Biochemist: The target is a YolD-like family protein from Holdemanella: KNFKEMIQECEVEIVSPRILSQDDYEILNKRVHEIQKGKLVTIEYYDRINYKRITGVVSKINLDTQILQIVKTKINLKQISYIQLEE

The starting nanobody, numbered sequentially along its chain, is: QVQLVESGGGLVQAGGSLRLSCAASGFTSSNYYMHWYRQAPGKEREWVAAISSSGSSTHYADSVKGRFTISRDNAKNTVYLQMNSLKPEDTAVYYCNVAEFSGYTLGEFYWGQGTQVTVSS

Computed backbone of the complex, before any changes:
């Protein structure tokens, strides 16, 4: 059973992804390389159902495995649509 | 498929120069910030420099500012790192990195295999 079929069975509505402008993508790419452990960040990511947003202090970031961790939440970098470095 | 190939590394005496290249191919989109990273034995991978897709914006880590220059030739899909006044602490494997834009998220990250730079004292 694939992801789309599971969503239909649970009657969950899927939010369509929003297209990023060229400028938005370049800012996003630059910012992902500025994230460091201990930074306070706001991250938006798309999980194939909806956009989720989390603000918190970065516990770990690994560009090789492409995992960003904020407290206990792990986010795959490729799903990120927005980054704000607070302060 | 996306491929990044670094070249130009080698052994050089302190005070010398090297020019690294990163040739990119297989991308379905042309809009990349390209980054150089380096990793010395036993250390975490360290960001070195970045260049925007047009080449108009460049950024450098403090440890290399004034000594390294990043540039690109978009006709050849190649980014360069000119390294001058090399120091033994610049010894590392140098990697290039790019993310393939997906249209709505950051997209898949790609790394080259790296090129070794060794600076002897």
């Amino acid at each position: 059973k694939n992801f789309k079929e599971m969503i239909q069975e649970c009657e969950v509505e899927i939010v369509s992804p929003r297209i990023l402008s060229q400028d938005d993508y370049e800012i996003l790419n630059k910012r992902v390389h500025e994230i460091q452990k201990g930074k306070l960040v706001t991250i938006e990511y798309y999980d194939r159902i909806n956009y989720k947003r989390i603000t918190g202090v970065v516990s770990k970031i690994n560009l090789d495995t492409q995992i960003l961790q904020i407290v206990k939440t792990k986010i795959n970098l490729k799903q990120i649509s927005y980054i704000q470095l607070e302060e | 498929q996306v491929q990044l190939v670094e070249s130009g590394g080698g052994l050089v005496q302190a005070g010398g120069s090297l020019r690294l290249s990163c040739a990119a191919s297989g991308f379905t989109s042309s809009n990349y910030y390209m980054h150089w990273y380096r990793q010395a034995p036993g250390k975490e991978r360290e960001w070195v420099a970045a260049i925007s897709s047009s080449g108009s914006s460049t950024h450098y880590a403090d440890s290399v500012k004034g000594r390294f220059t990043i540039s690109r030739d978009n006709a050849k899909n190649t980014v360069y790192l000119q390294m001058n006044s090399l120091k033994p602490e610049d010894t590392a494997v140098y990697y290039c990195n790019v993310a393939e834009f997906s249209g709505y998220t950051l997209g898949e990250f790609y790394w080259g295999q790296g090129t070794q730079v060794t600076v002897s004292s």

Structural biologist: All the structures here are computed, and each effect on binding comes from a calculation rather than an experiment.

Biochemist: What does Tyr33Val in CDR1 do?

Structural biologist: Predicted affinity increases greatly. The tyrosine lies against Glu26, Asn29 and Lys30 on a target helix. Valine gives up Lys30 but keeps the others, and the binder's Ser53 gains a backbone hydrogen bond to Glu26. A shorter side chain may let the helix sit closer. This mutant becomes the working design.

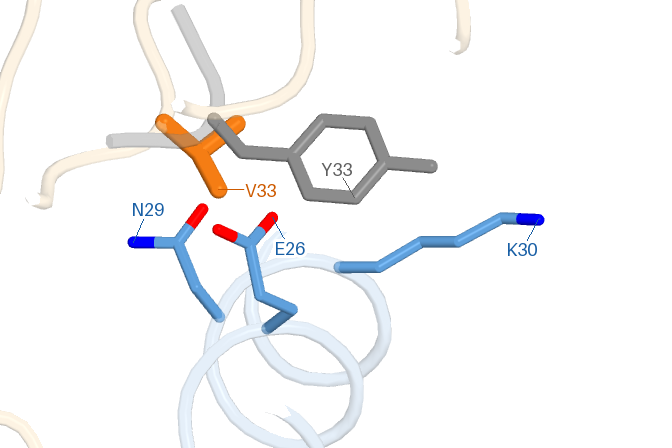
Tyr33Val beside Glu26, Asn29 and Lys30, with the old side chain gray, the new one orange and target residues blue. Throughout, dashed lines are the polar contacts of just the one model drawn; the text goes by what most predictions agree on, which may be fewer bonds.

Biochemist: What about Ser52Ala/Gly103Pro, in CDR2 and CDR3?

Structural biologist: The modelled interaction gets much weaker. Either residue at 52 only grazes the target's Glu26, and the backbone hydrogen bond from 103 to the target's Leu20 survives, but the binder's Phe101 loses its packing on Leu20. Proline may constrain the loop awkwardly, though the replacements cannot be judged separately.

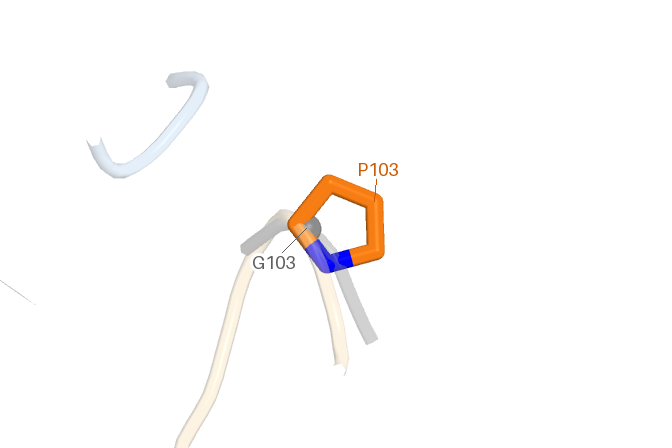
Gly103Pro, with no target residue near enough to be drawn.

Biochemist: And Phe101Ser in CDR3?

Structural biologist: It is predicted to bind more tightly. Phenylalanine touches the target's Leu20 and Tyr25, serine only Tyr25. The binder's Val33 gains a backbone hydrogen bond to Tyr25, and its framework Trp111 switches its hydrogen bond from the target's Leu63 backbone to Asp64. Removing the ring perhaps lets the binder settle better. Ser101 joins the working design.

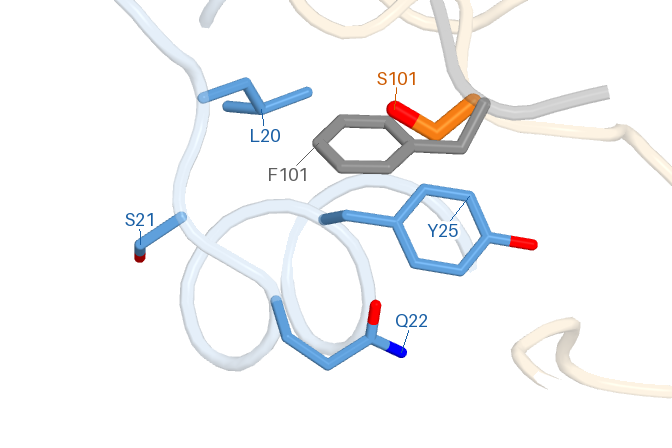
Phe101Ser with target residues Leu20, Ser21, Gln22 and Tyr25.

Biochemist: How does Ala99Ile, in the same loop, fare?

Structural biologist: It is computed to be strongly unfavorable. Isoleucine keeps alanine's backbone hydrogen bond to the target's Tyr25 and adds packing on Asn29. However, the binder loses the hydrogen bonds from Val33 to Tyr25 and Trp111 to Asp64, and its Phe109 leaves the target's Leu63. With these neighbors, the extra bulk seems to displace other contacts. Ala99 stays.

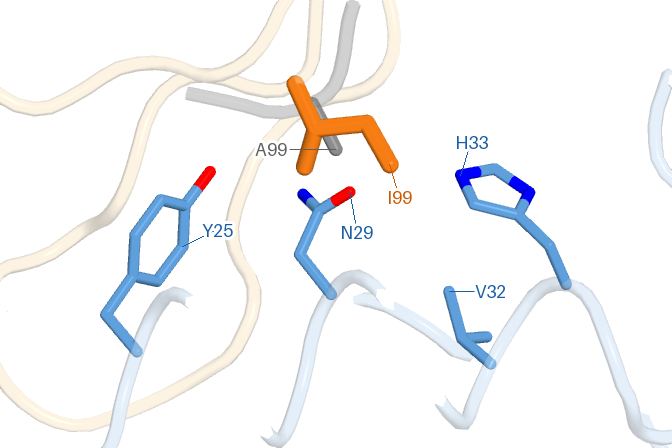
Ala99Ile with target residues Tyr25, Asn29, Val32 and His33.

Biochemist: What happens with Ser53Leu/Glu108Ile, in CDR2 and CDR3?

Structural biologist: Predicted affinity decreases sharply, and no reliable complex emerges. In the working design, Ser53 hydrogen-bonds to the target's Gln22 and Glu26, while Glu108 hydrogen-bonds to Gln66 and forms a salt bridge with Lys78. Hydrocarbon side chains can do neither, but this pair does not show which loss matters more.

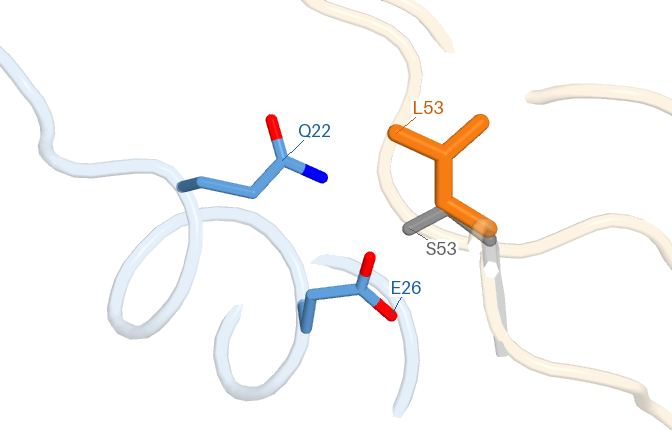
Ser53Leu, overlaid on the earlier design's pose, with target residues Gln22 and Glu26.

Biochemist: And Tyr32Val/Ser52Thr, in CDR1 and CDR2?

Structural biologist: This mutant is predicted to bind more weakly. Before and after, position 32 just brushes the target's Tyr25, and position 52 its Glu26. The losses are next door: the binder's Asn31 stops packing on Gln22, and Ser53 loses its backbone hydrogen bond to Glu26. Either branched residue might be shifting its loop.

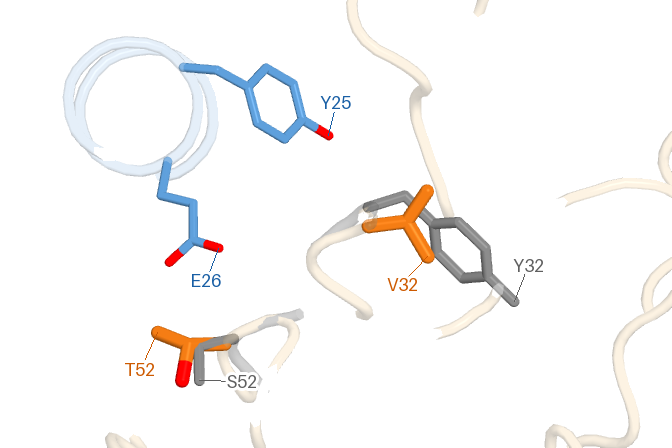
Tyr32Val/Ser52Thr with target residues Tyr25 and Glu26.

Biochemist: What does Thr105Tyr do in CDR3?

Structural biologist: The modelled interaction gets far weaker. Threonine hydrogen-bonds to the backbone of the target's Lys78 and packs on Gln79 and Ile80. Tyrosine keeps Gln79 and reaches Tyr46 and Ser81, but loses that bond and the Ile80 contact. Its hydroxyl is probably too far out to replace threonine's, so Thr105 remains.

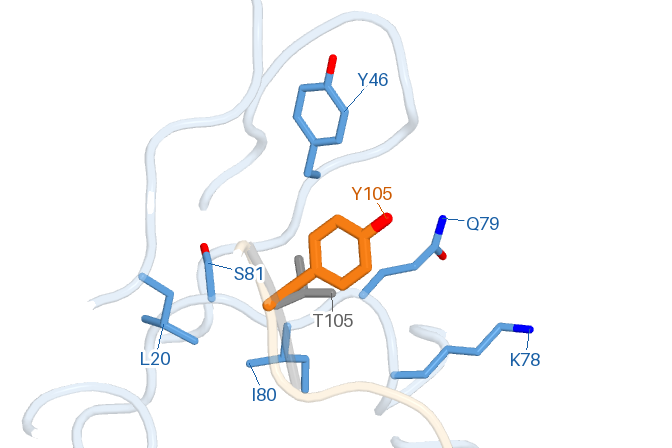
Thr105Tyr with target residues Leu20, Tyr46, Lys78, Gln79, Ile80 and Ser81.

Biochemist: How about Phe109Trp, further along CDR3?

Structural biologist: Predicted affinity decreases. Tryptophan retains phenylalanine's contacts with the target's Val32, Leu63, Gln66 and Leu77, and adds His33. Yet the binder's Val33 loses its hydrogen bond to Tyr25, and Trp111 switches back from Asp64 to the Leu63 backbone. The larger ring may nudge the binder out of position.

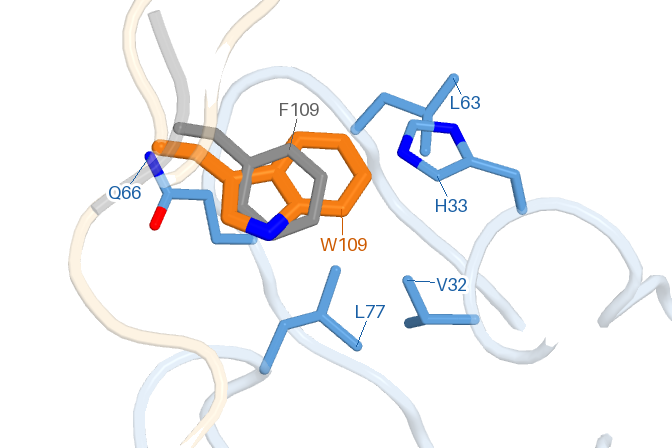
Phe109Trp with target residues Val32, His33, Leu63, Gln66 and Leu77.

Biochemist: And Tyr32Phe in CDR1?

Structural biologist: Predicted affinity is essentially unchanged. Both rings make only glancing contact with the target's Tyr25, so the hydroxyl appears to contribute little. The working design keeps Tyr32.

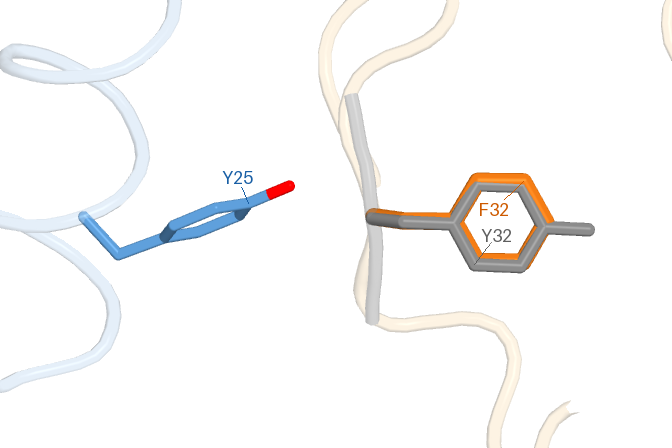
Tyr32Phe beside the target's Tyr25.

Biochemist: What comes of Tyr104Met in CDR3?

Structural biologist: It is computed to be unfavorable. Tyrosine spreads across Pro17, Arg18 and Ile19 in a target loop, whereas methionine touches only Pro17. The binder's Leu106 picks up contact with Tyr25, but a flexible chain seems a poor substitute for a broad ring on this stretch.

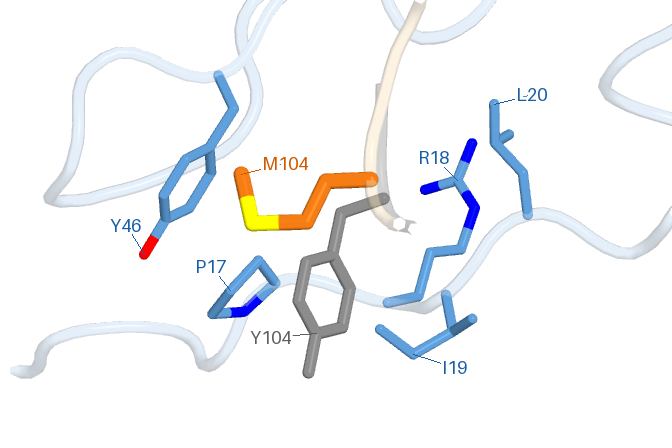
Tyr104Met with target residues Pro17, Arg18, Ile19, Leu20 and Tyr46.

Biochemist: What about Ala99Ile/Phe109Asn, both in CDR3?

Structural biologist: The modelled interaction gets stronger. Ile99 keeps the backbone hydrogen bond to the target's Tyr25, adds one to Asn29 and packs on His33. Asn109 gives up phenylalanine's packing on Val32, Leu63 and Leu77, but hydrogen-bonds to the Leu63 backbone and still touches Gln66. The binder's Gly107 also gains a backbone hydrogen bond to Gln66.

Isoleucine alone is strongly unfavorable in the predictions, so shrinking residue 109 plausibly makes room for it. Without an Asn109-only mutant, I cannot say whether isoleucine adds anything. Both enter the working design.

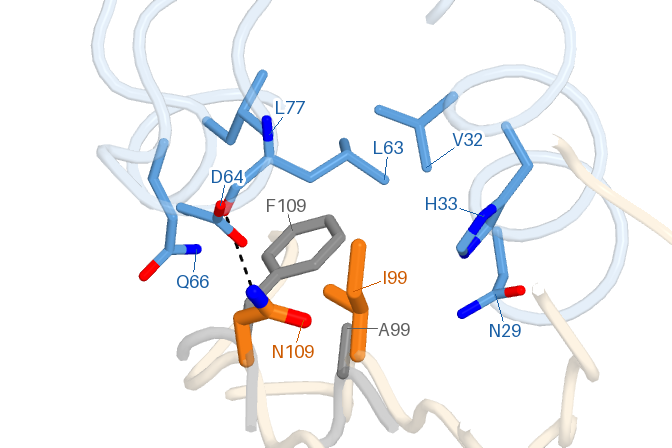
Ala99Ile/Phe109Asn with target residues Asn29, Val32, His33, Leu63, Asp64, Gln66 and Leu77.

Biochemist: How does Gly103Val in CDR3 compare with that?

Structural biologist: It is predicted to bind more weakly. The backbone hydrogen bond to the target's Leu20 persists, but the binder's Thr105 loses contact with Ser81. Glycine may allow a loop shape that valine resists, which would also fit the earlier proline-containing mutant.

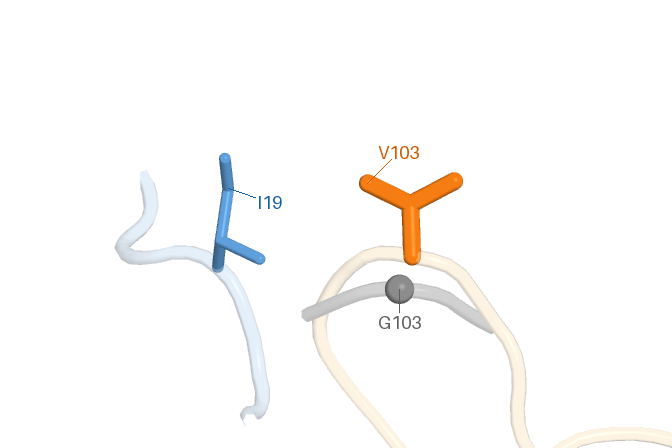
Gly103Val beside the target's Ile19.

Biochemist: And Asn31Tyr/Thr105Tyr, in CDR1 and CDR3?

Structural biologist: Predicted affinity decreases. Tyr31 still packs on the target's Gln22 but lacks the backbone hydrogen bond that Asn31 makes there. Tyr105 reaches Pro17 and Tyr46, yet again loses the bond to the Lys78 backbone, and the binder's Trp111 comes off Leu63. That fits the result for Thr105Tyr alone, leaving the effect of Tyr31 uncertain.

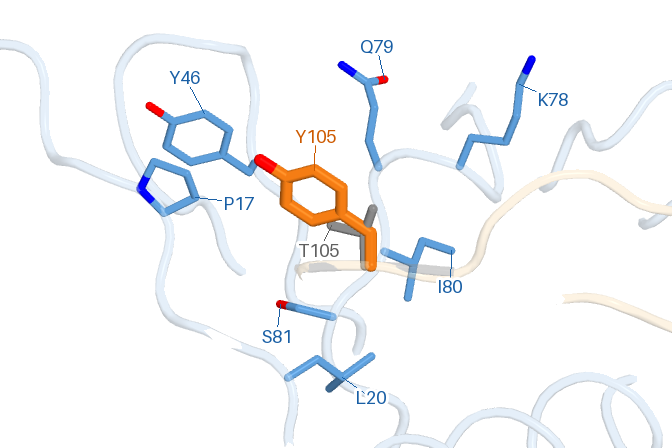
Thr105Tyr with target residues Pro17, Leu20, Tyr46, Lys78, Gln79, Ile80 and Ser81.

Biochemist: What if Val33Tyr/Asn109Phe restores the starting residues at those positions?

Structural biologist: The modelled interaction gets much weaker. Tyr33 hydrogen-bonds to the target's Glu26 but loses valine's backbone bond to Tyr25. Phe109 regains Leu77 and bonds to Gln66 through its backbone, while asparagine's bond to Leu63 disappears. The binder's His35 also loses its hydrogen bond to the target's His33. Both rings may crowd the interface, consistent with the earlier results for Tyr33 and for Ile99 alongside Phe109.

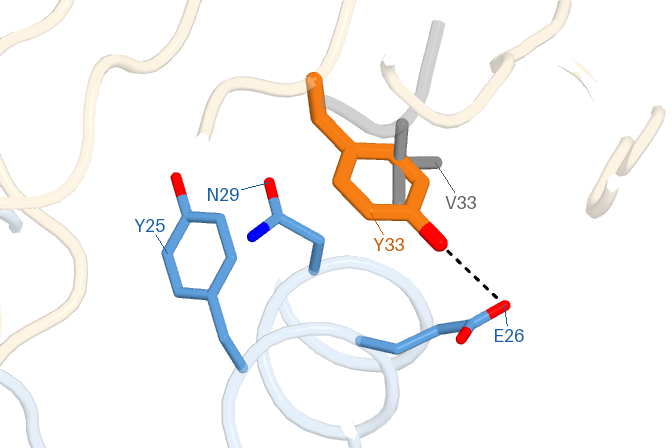
Val33Tyr with target residues Tyr25, Glu26 and Asn29.

Biochemist: What does Leu106Glu do in CDR3?

Structural biologist: It is computed to be highly unfavorable, and the prediction finds no convincing binding arrangement. Leucine rests on the target's Leu28 and Val32 while its backbone hydrogen-bonds to that of Ile80. Glutamate would put a charge against this hydrophobic patch, probably at a high cost in lost hydration.

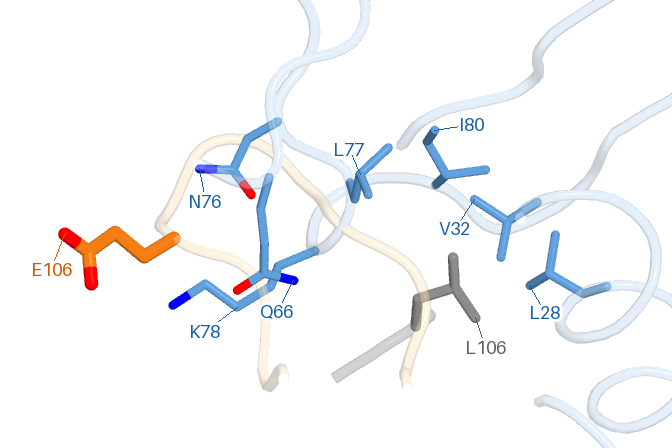
Leu106Glu, overlaid on the earlier design's pose, with target residues Leu28, Val32, Gln66, Asn76, Leu77, Lys78 and Ile80.

Biochemist: And Glu108Pro, in the same loop?

Structural biologist: The modelled interaction is about as strong as before. Glutamate's salt bridge to the target's Lys78 disappears, and proline only skims Gln66 and Lys78. The bridge therefore seems dispensable here, unless proline compensates by stiffening the loop. The working design retains Glu108.

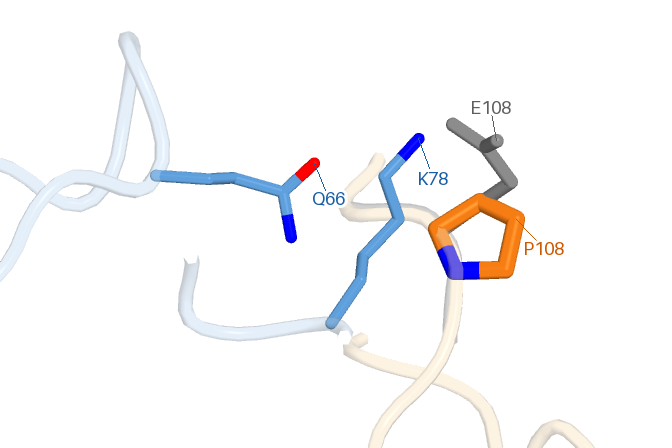
Glu108Pro with target residues Gln66 and Lys78.

Biochemist: What about Ser101Arg in CDR3?

Structural biologist: It is predicted to bind far more weakly. Arginine keeps serine's contact with the target's Tyr25 and adds hydrogen bonds to Gln22 and the Leu20 backbone. But the binder's Leu106 loses its backbone bond to Ile80, Thr105 leaves Ser81, and Trp111 leaves Leu63. As with phenylalanine, a large residue here seems to cost contacts elsewhere.

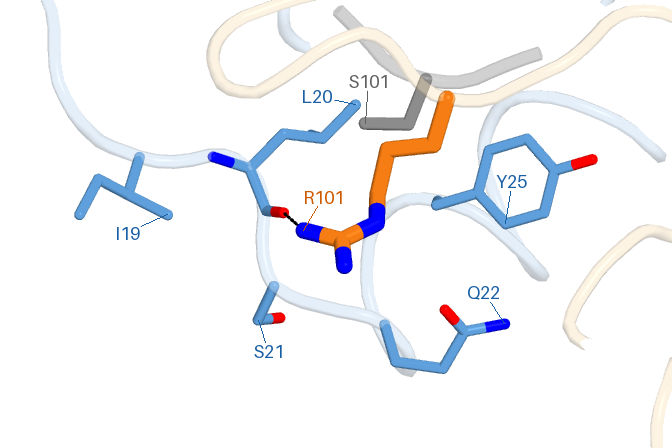
Ser101Arg with target residues Ile19, Leu20, Ser21, Gln22 and Tyr25.

Biochemist: Which design comes out best overall?

Structural biologist: The one carrying Tyr33Val/Ala99Ile/Phe101Ser/Phe109Asn. It is predicted to bind much more tightly than the starting nanobody, with a confidently modelled interface. Its sequence is: QVQLVESGGGLVQAGGSLRLSCAASGFTSSNYVMHWYRQAPGKEREWVAAISSSGSSTHYADSVKGRFTISRDNAKNTVYLQMNSLKPEDTAVYYCNVIESSGYTLGENYWGQGTQVTVSS

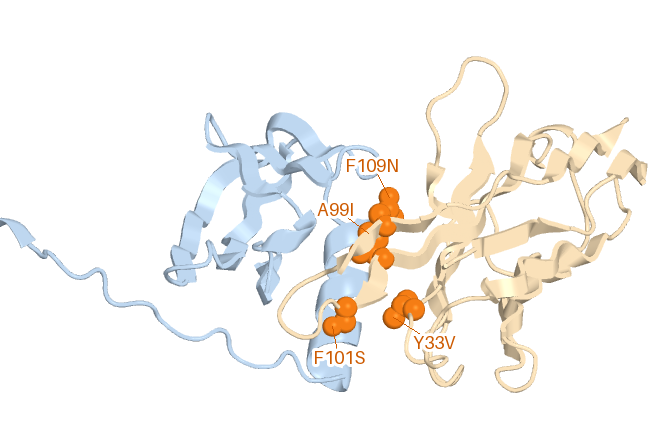
The whole final complex, with the target pale blue, the binder pale orange and side chains that differ from the start as orange spheres.

Biochemist: So what does this target want from a binder?

Structural biologist: Along the target helix from Gln22 to His33, the predictions favor compact binder residues: valine at 33 and serine at 101. Polar partners line the same helix, with the binder's Ser53 bonding to Glu26, and its His35, Tyr37 and Asn97 to His33. The binder's Arg45 and Trp111 engage the target's Asp64, although of these polar partners only Ser53 is varied, and never alone.

In CDR3, the predictions favor a flexible Gly103, an aromatic Tyr104 over the target's Pro17 to Ile19, a small hydrogen-bonding Thr105 at the Lys78 backbone, and a hydrophobic Leu106 against Leu28 and Val32. Ile99 is favored only together with the smaller, polar Asn109. The binder's Tyr32 hydroxyl and Glu108 salt bridge appear optional.

They argue against a charge at 106 and large side chains at 33, 101, 105 or 109. Here, a replacement that adds contacts of its own often sacrifices hydrogen bonds elsewhere, so judge it by the whole interface.